Scientist: The target is a cell surface protein from Acetobacter.

Target sequence: MEGRMIPSSFLASRLGFSQVPLEEPAMAIPHALFVFLIESYLRSQPFHEEAYLRSNPDVAEALRAGHIPSAKEHYVTQGYWEERDGACPPFCEDWYLSQNPDVAVAVMQGECPSGAAHYTLYGRREGRCPCPELAPLYAAWQAVSAPAPQRAN

Starting nanobody, numbered sequentially along the chain: EVQLVESGGGVVQPGGSLRLSCAASGFTFSDSEMYWYRQAAGIERELIASINSKGRTMYVDSVKGRFTISRDNSENTMYLQMNSLRAEDTGLYYCAAMIEEDKGYSYDYWGQGTLVTVSS

Predicted structure:
């Protein structure tokens, strides 16, 4: 659906936004608005259904049994919030290590078995990018948020 | 075609032991990095242990010293020996594999899980 947007003034009034200019580095928004924006963003993104179903056999069973309407809808409303794997671009080991020298040293010294293990255990929550295709997205999010503490192992 | 099948779950008292197995097929097991995850009700799935193709392991702090991951490449099977089990270890335990399918790009594959219940 192209070019179908509600006016910003309607959105502000219906969702309870203040009209006072913000002078603080952060603002509060209703939880329902936060969820709506995130789900709308997710629905607009590419979704790798086959990879998602391969990585989530319980979801594949539920889809086959007719218990959920689609894999993408499950991901948007549940799987994303559960941090389910497979919906996003794949992990790239060599690239990950090239972008994270602290992890590369830990792997080389035998303190960590791989970049993939580091990403799964620490890197995901630290905001480290798993593959080059997501690098612009991660940079954009990092520009608008505070950096997280990071560890190599 | 890739299949990961967990077994060995059950009900055990605190302080008890269980050994989980993950039978793998449809890929070159000896070249793979393998994982155990667990998921308690209402929370996200968490990595608890990993083992790479050369047998190097990693554990989260909450299981270190109590759980031992191992692999038998001749049987295409990974194991998790769980000792000194606690109530907080209750959950679904998943086997997973990181499999390279494109040059430099790897994908996760998961089993369906086996239930471990630790209750008095």
């Amino acid at each position: 659906m192209e070019g179908r947007m509600i006016p910003s003034s309607f959105l502000a009034s219906r969702l309870g936004f203040s009209q006072v200019p913000l002078e603080e580095p952060a603002m509060a928004i209703p939880h329902a608005l936060f969820v709506f924006l995130i789900e709308s963003y997710l629905r607009s993104q590419p979704f790798h259904e086959e990879a998602y179903l391969r990585s989530n056999p319980d979801v594949a069973e539920a889809l086959r049994a007719g218990h959920i309407p689609s894999a993408k809808e499950h991901y948007v409303t549940q799987g994303y919030w559960e941090e389910r794997d497979g919906a996003c671009p794949p992990f790239c080991e060599d690239w990950y290590l090239s972008q994270n020298p602290d992890v590369a040293v830990a792997v080389m010294q035998g303190e960590c078995p791989s970049g993939a293990a580091h990403y799964t255990l620490y890197g995901r929550r630290e905001g480290r990018c798993p593959c080059p295709e997501l690098a612009p997205l991660y940079a954009a999010w990092q520009a608008v948020s505070a950096p997280a503490p990071q560890r190599a192992n | 075609e890739v299949q990961l099948v967990e077994s060995g779950g059950g009900v055990v008292q605190p302080g008890g032991s269980l050994r989980l197995s993950c039978a793998a097929s449809g890929f070159t097991f000896s070249d793979s990095e393998m994982y155990w995850y667990r998921q308690a009700a209402g929370i996200e799935r968490e990595l608890i242990a990993s083992i790479n193709s050369k047998g190097r392991t990693m554990y989260v702090d909450s299981v270190k010293g109590r759980f031992t991951i191992s692999r038998d490449n001749s049987e295409n099977t990974m194991y998790l020996q769980m000792n000194s089990l606690r109530a907080e270890d209750t959950g679904l335990y998943y086997c997973a594999a990181m499999i390279e399918e494109d040059k430099g790009y790897s994908y996760d594959y998961w089993g369906q899980g086996t239930l471990v219940t630790v209750s008095s």

Colleague: All structures and binding effects here are computed predictions, not laboratory measurements.

Scientist: The binder's Y107, in CDR3, rests against target P90. Does Y107R cost us anything in binding?

Colleague: No, it gains predicted binding and becomes the template for further mutations. Arginine keeps the P90 contact, and binder W110 now meets target P57. Arginine also sits near the like-charged target R54, so its own contacts don't readily explain the gain.

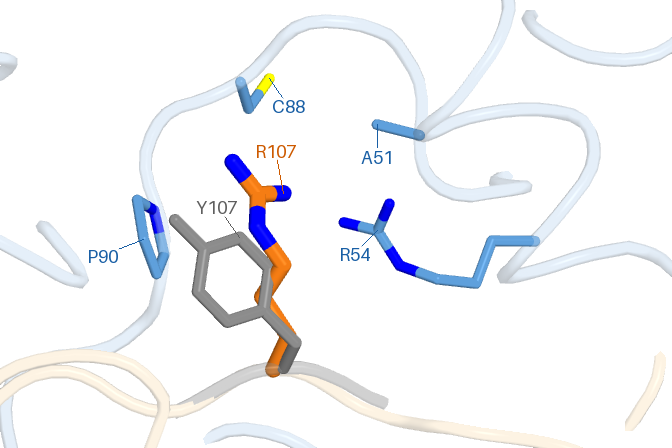
Y107R, with the old side chain in gray, the new one in orange, and target A51, R54, C88 and P90 in blue. Each close-up shows one of several predicted models, with close polar atoms joined by dashes; some don't hold up in repeat predictions, and the text doesn't count them.

Scientist: In CDR3, S106 pairs backbones with target F91, while Y109 touches and hydrogen-bonds to target R54. Is S106D/Y109A likely to hurt the interaction?

Colleague: Yes, it likely hurts badly, and no reliable pose emerges. Alanine may give up packing against R54, or aspartate may be repelled by nearby target E93, but the effects can't be separated.

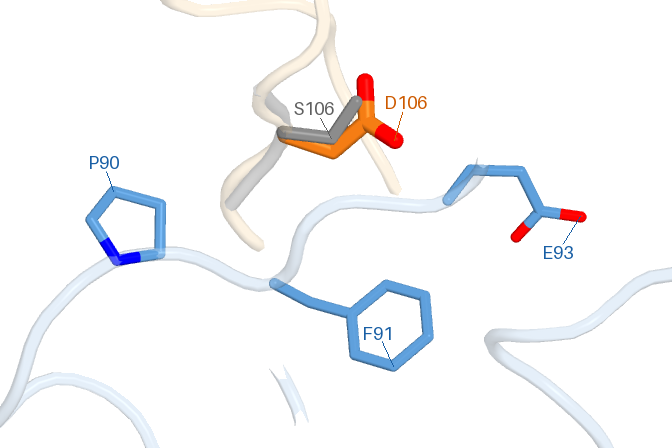
S106D beside target P90, F91 and E93.

Scientist: R56, in CDR2, touches target G110 and hydrogen-bonds to its backbone. What happens if we go with R56E/Y109K, again replacing the tyrosine against target R54?

Colleague: Predicted binding gets much weaker. The binder can't be placed with confidence, so there are no contacts to interpret, and neither mutation can be blamed alone.

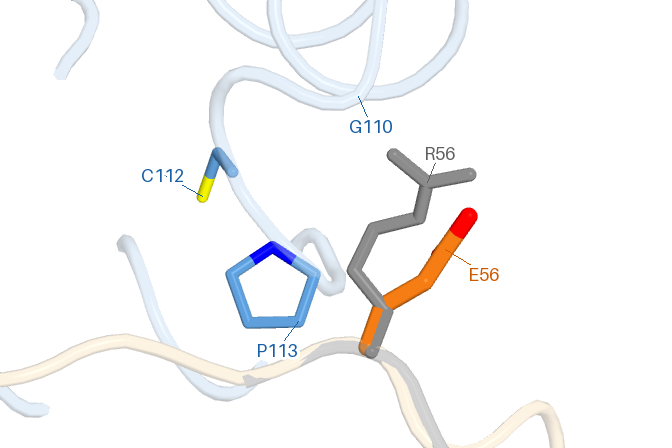
R56E beside target G110, C112 and P113.

Scientist: Is R56V alone, giving up that hydrogen bond to target G110, likely to strengthen binding?

Colleague: Yes, likely, and this variant becomes the template. Valine lies against target P113, suggesting that a compact nonpolar group suits the proline ring. Elsewhere, binder R45 and Q112 gain contacts with target R84 and D58, respectively, while binder R45 and Y109 lose hydrogen bonds.

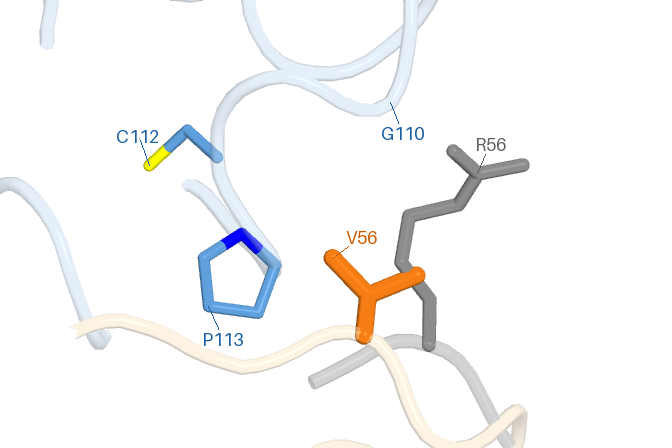
R56V beside target G110, C112 and P113.

Scientist: D108, in CDR3, bonds through its backbone to target S55 and sits near another acid, target D85. What happens when the binder carries D108S?

Colleague: Binding probably stays level, so the template keeps D108. Serine touches and hydrogen-bonds to D85, but binder R45 and Q112 lose their new contacts and binder R107 lies close to target R54. These changes may cancel out.

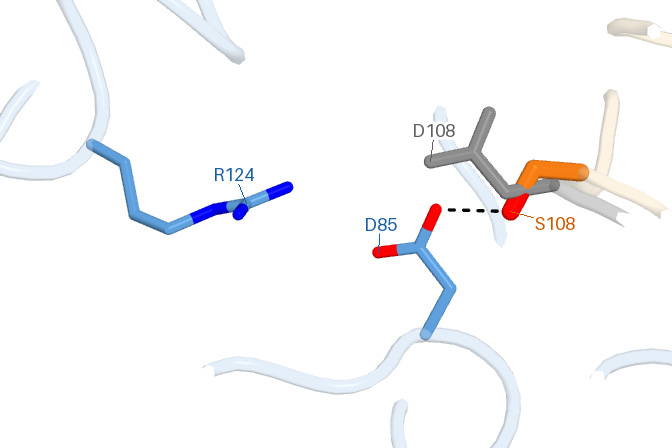
D108S beside target D85 and R124.

Scientist: The template's R107 now forms a salt bridge with target D85 and touches P90. Would reverting with R107Y improve our hit?

Colleague: No, it's a predicted setback. Tyrosine still touches P90 but can't form the salt bridge. That loss may outweigh new bonds from binder R45 and W110 to target D58 and S55.

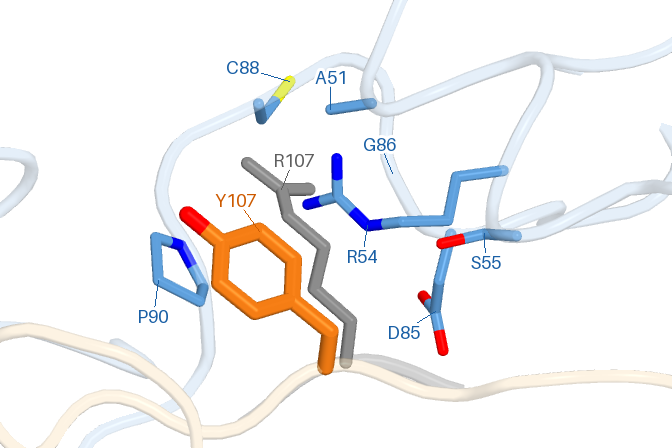
R107Y among target residues including R54, D85 and P90.

Scientist: Y105, in CDR3, nestles against target P90, C92 and E133, and hydrogen-bonds to E133. Does Y105F cost us anything?

Colleague: Yes, predicted binding drops. The ring still meets P90 and C92, but both the bond and the packing with E133 disappear. Phenylalanine lacks only the hydroxyl, so that group probably matters as a donor to the target's carboxylate.

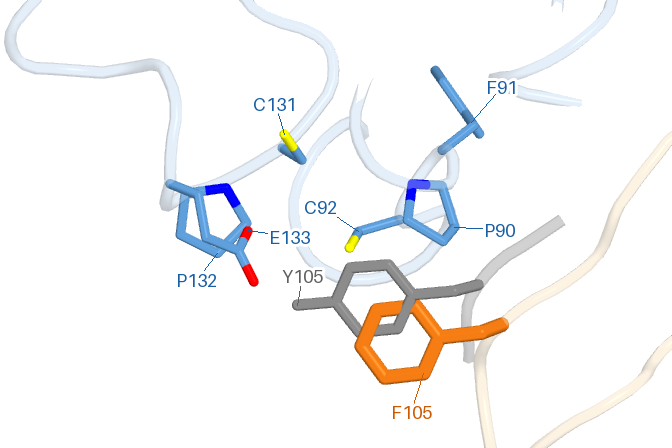
Y105F among target residues including P90, C92 and E133.

Scientist: M58, in CDR2, lies across target C112, P113, A117 and L121. Is M58Q likely to hurt the interaction?

Colleague: Yes, it likely does. Glutamine retains only the P113 and L121 contacts. Although similar in length, its polar amide presumably suits this greasy patch less well than methionine's thioether.

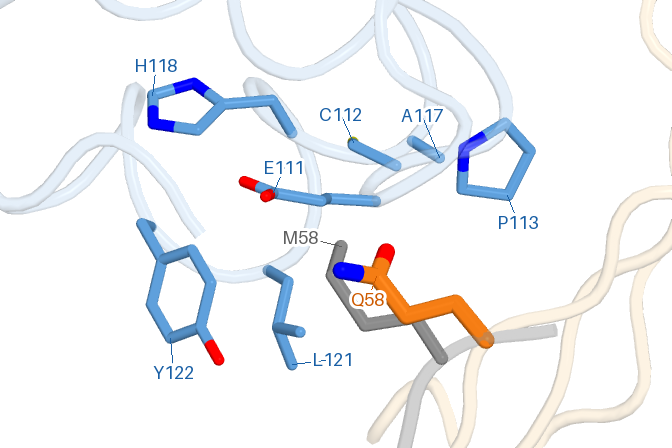
M58Q among target residues including C112, P113, A117 and L121.

Scientist: What happens if we go with R107H, replacing the arginine that pairs with target D85 and rests on P90?

Colleague: Modelled binding gets weaker. Histidine keeps the P90 contact without the salt bridge. Shorter and mostly uncharged, it probably can't supply arginine's polar interactions.

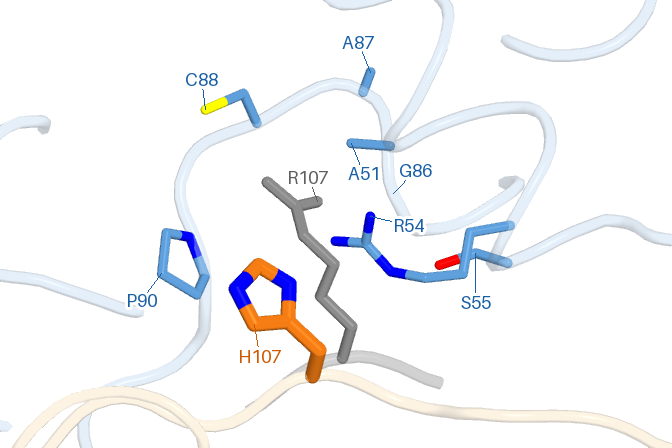
R107H among target residues including G86, C88 and P90.

Scientist: Binder S106 still pairs with target F91's backbone, and binder Y109 now just leans on target R54. Is S106Y/Y109R likely to strengthen binding?

Colleague: Yes, likely, and both mutations enter the template. Y106 keeps the backbone bond and adds packing against target E93, while binder G104 gains a backbone bond to E93. R109 lies along target R54 and bonds to its backbone despite their like charges. Either mutation, or both, could be responsible.

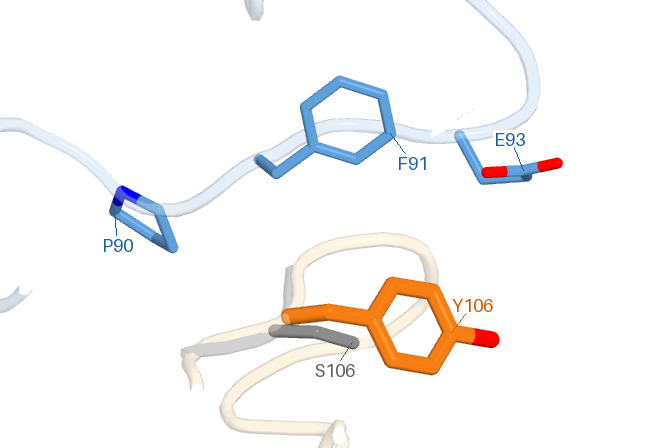
S106Y beside target P90, F91 and E93.

Scientist: Binder V56 now touches target G110 and P113. What happens when the binder carries V56N?

Colleague: Binding probably deteriorates sharply. Asparagine touches only P113, and binder M58 loses contact with target A117. An amide may be costly to bury here, though these modest contact changes don't fully explain so large a drop.

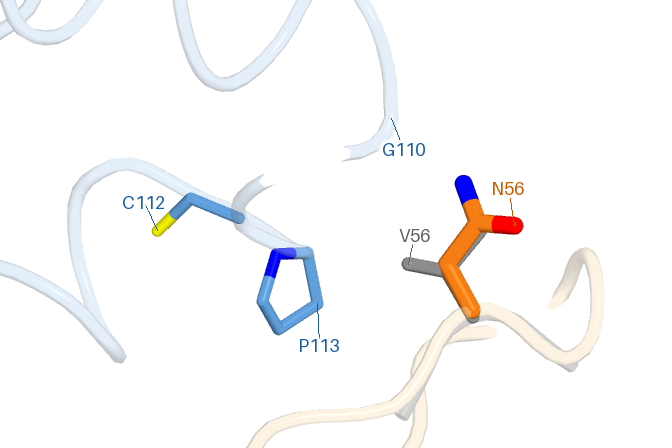
V56N beside target G110, C112 and P113.

Scientist: G104, in CDR3, has that backbone bond to target E93. Would swapping the template for the G104F variant improve our hit?

Colleague: No, it's predicted to be a lateral change, so glycine stays. The bond survives, and the ring meets target D94, an acidic residue that probably offers it little.

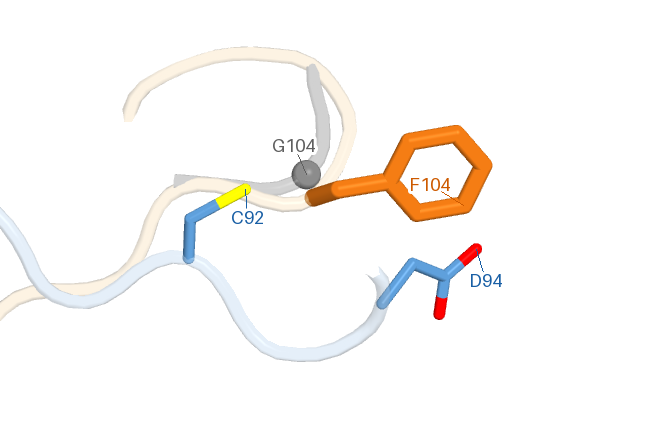
G104F beside target C92 and D94.

Scientist: Binder D108 now bonds through its backbone to target S55 and D85, still near D85's negative charge. Does D108N cost us anything?

Colleague: No, predicted binding holds, and the template is unchanged. Asparagine keeps the S55 bond and hydrogen-bonds to D85. Removing the repulsion apparently isn't enough for a gain.

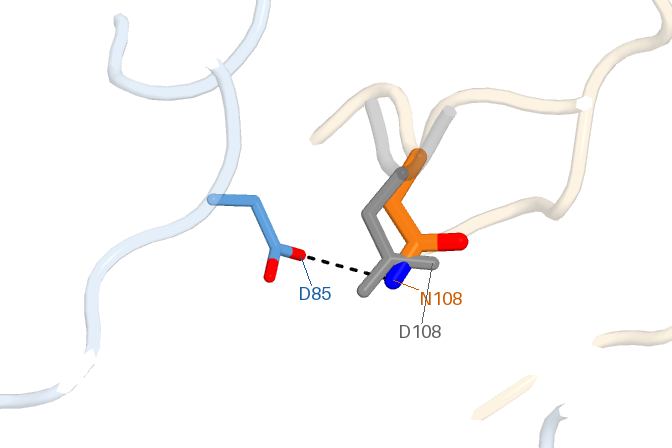
D108N beside target D85.

Scientist: Binder R107 now sits near target R54, touches target A51, G86 and P90, and bonds to the backbones of G86 and C88. Is R107P likely to hurt?

Colleague: Yes, it likely hurts. Proline only grazes target R54 and S55, and the pose shifts. Binder E101 loses its salt bridge to R54, and binder Y37 leaves target T120. Proline donates no hydrogen bonds and restricts the backbone, which may unsettle the loop.

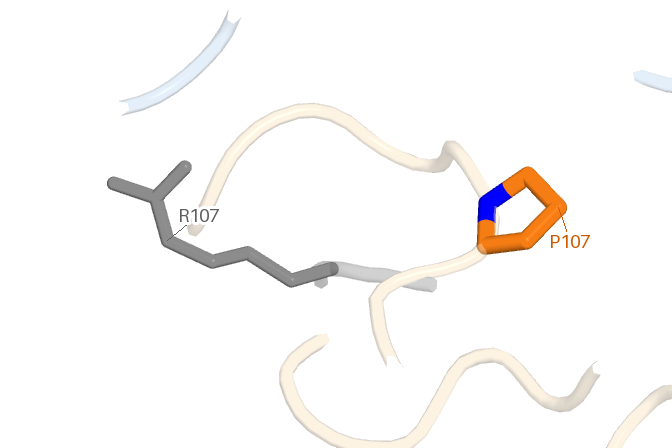
R107P, with the old binder laid onto the new pose and no target residue close enough to draw.

Scientist: Binder D108 still has its backbone bonds to target S55 and D85. Is D108S likely to strengthen binding in this template?

Colleague: Yes, likely, and it is carried forward. Serine keeps both backbone bonds, removes the repulsion and adds a side-chain bond to D85. The same mutation looks neutral before S106Y/Y109R, so its value seems to depend on the surrounding loop.

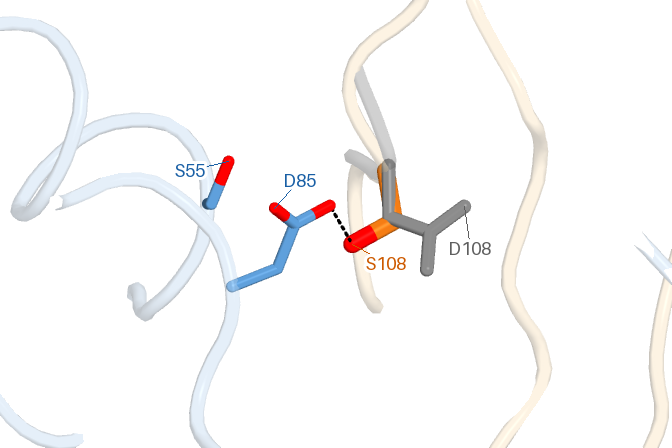
D108S beside target S55 and D85.

Scientist: Which design comes out best overall?

Colleague: The one carrying R56V/S106Y/Y107R/D108S/Y109R. Its predicted binding is far better than the starting nanobody's, and its interface is modelled with confidence.

Final sequence: EVQLVESGGGVVQPGGSLRLSCAASGFTFSDSEMYWYRQAAGIERELIASINSKGVTMYVDSVKGRFTISRDNSENTMYLQMNSLRAEDTGLYYCAAMIEEDKGYYRSRWGQGTLVTVSS

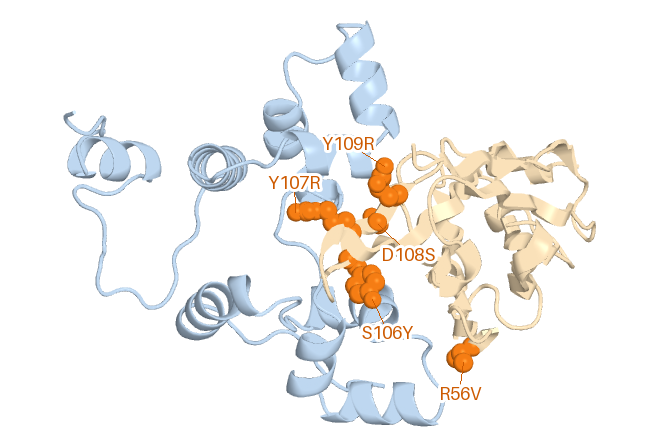
The final complex, with the target in pale blue, the binder in pale orange and side chains that differ from the start as orange spheres.

Scientist: So what does this target want from a binder?

Colleague: In CDR2, the predictions favor nonpolar side chains: valine at 56 against target G110 and P113, and methionine at 58 across target C112, P113, A117 and L121.

In CDR3, they favor backbone pairing from 104 and 106 to target E93 and F91, a tyrosine at 105 whose hydroxyl reaches target E133, and an arginine at 107 that both rests on target P90 and makes polar contacts with the adjoining loop. Binder Y106 and R109 are supported as a pair, and with them a small hydrogen-bonding serine at 108 suits target D85. Binder E33, Y37, N52 and E101 also contact the target, but no variant tests them.

The predictions argue against polar amides at binder positions 56 and 58, losing the hydroxyl at 105, and tyrosine, histidine or proline at 107. They also strongly disfavor the combinations S106D/Y109A and R56E/Y109K.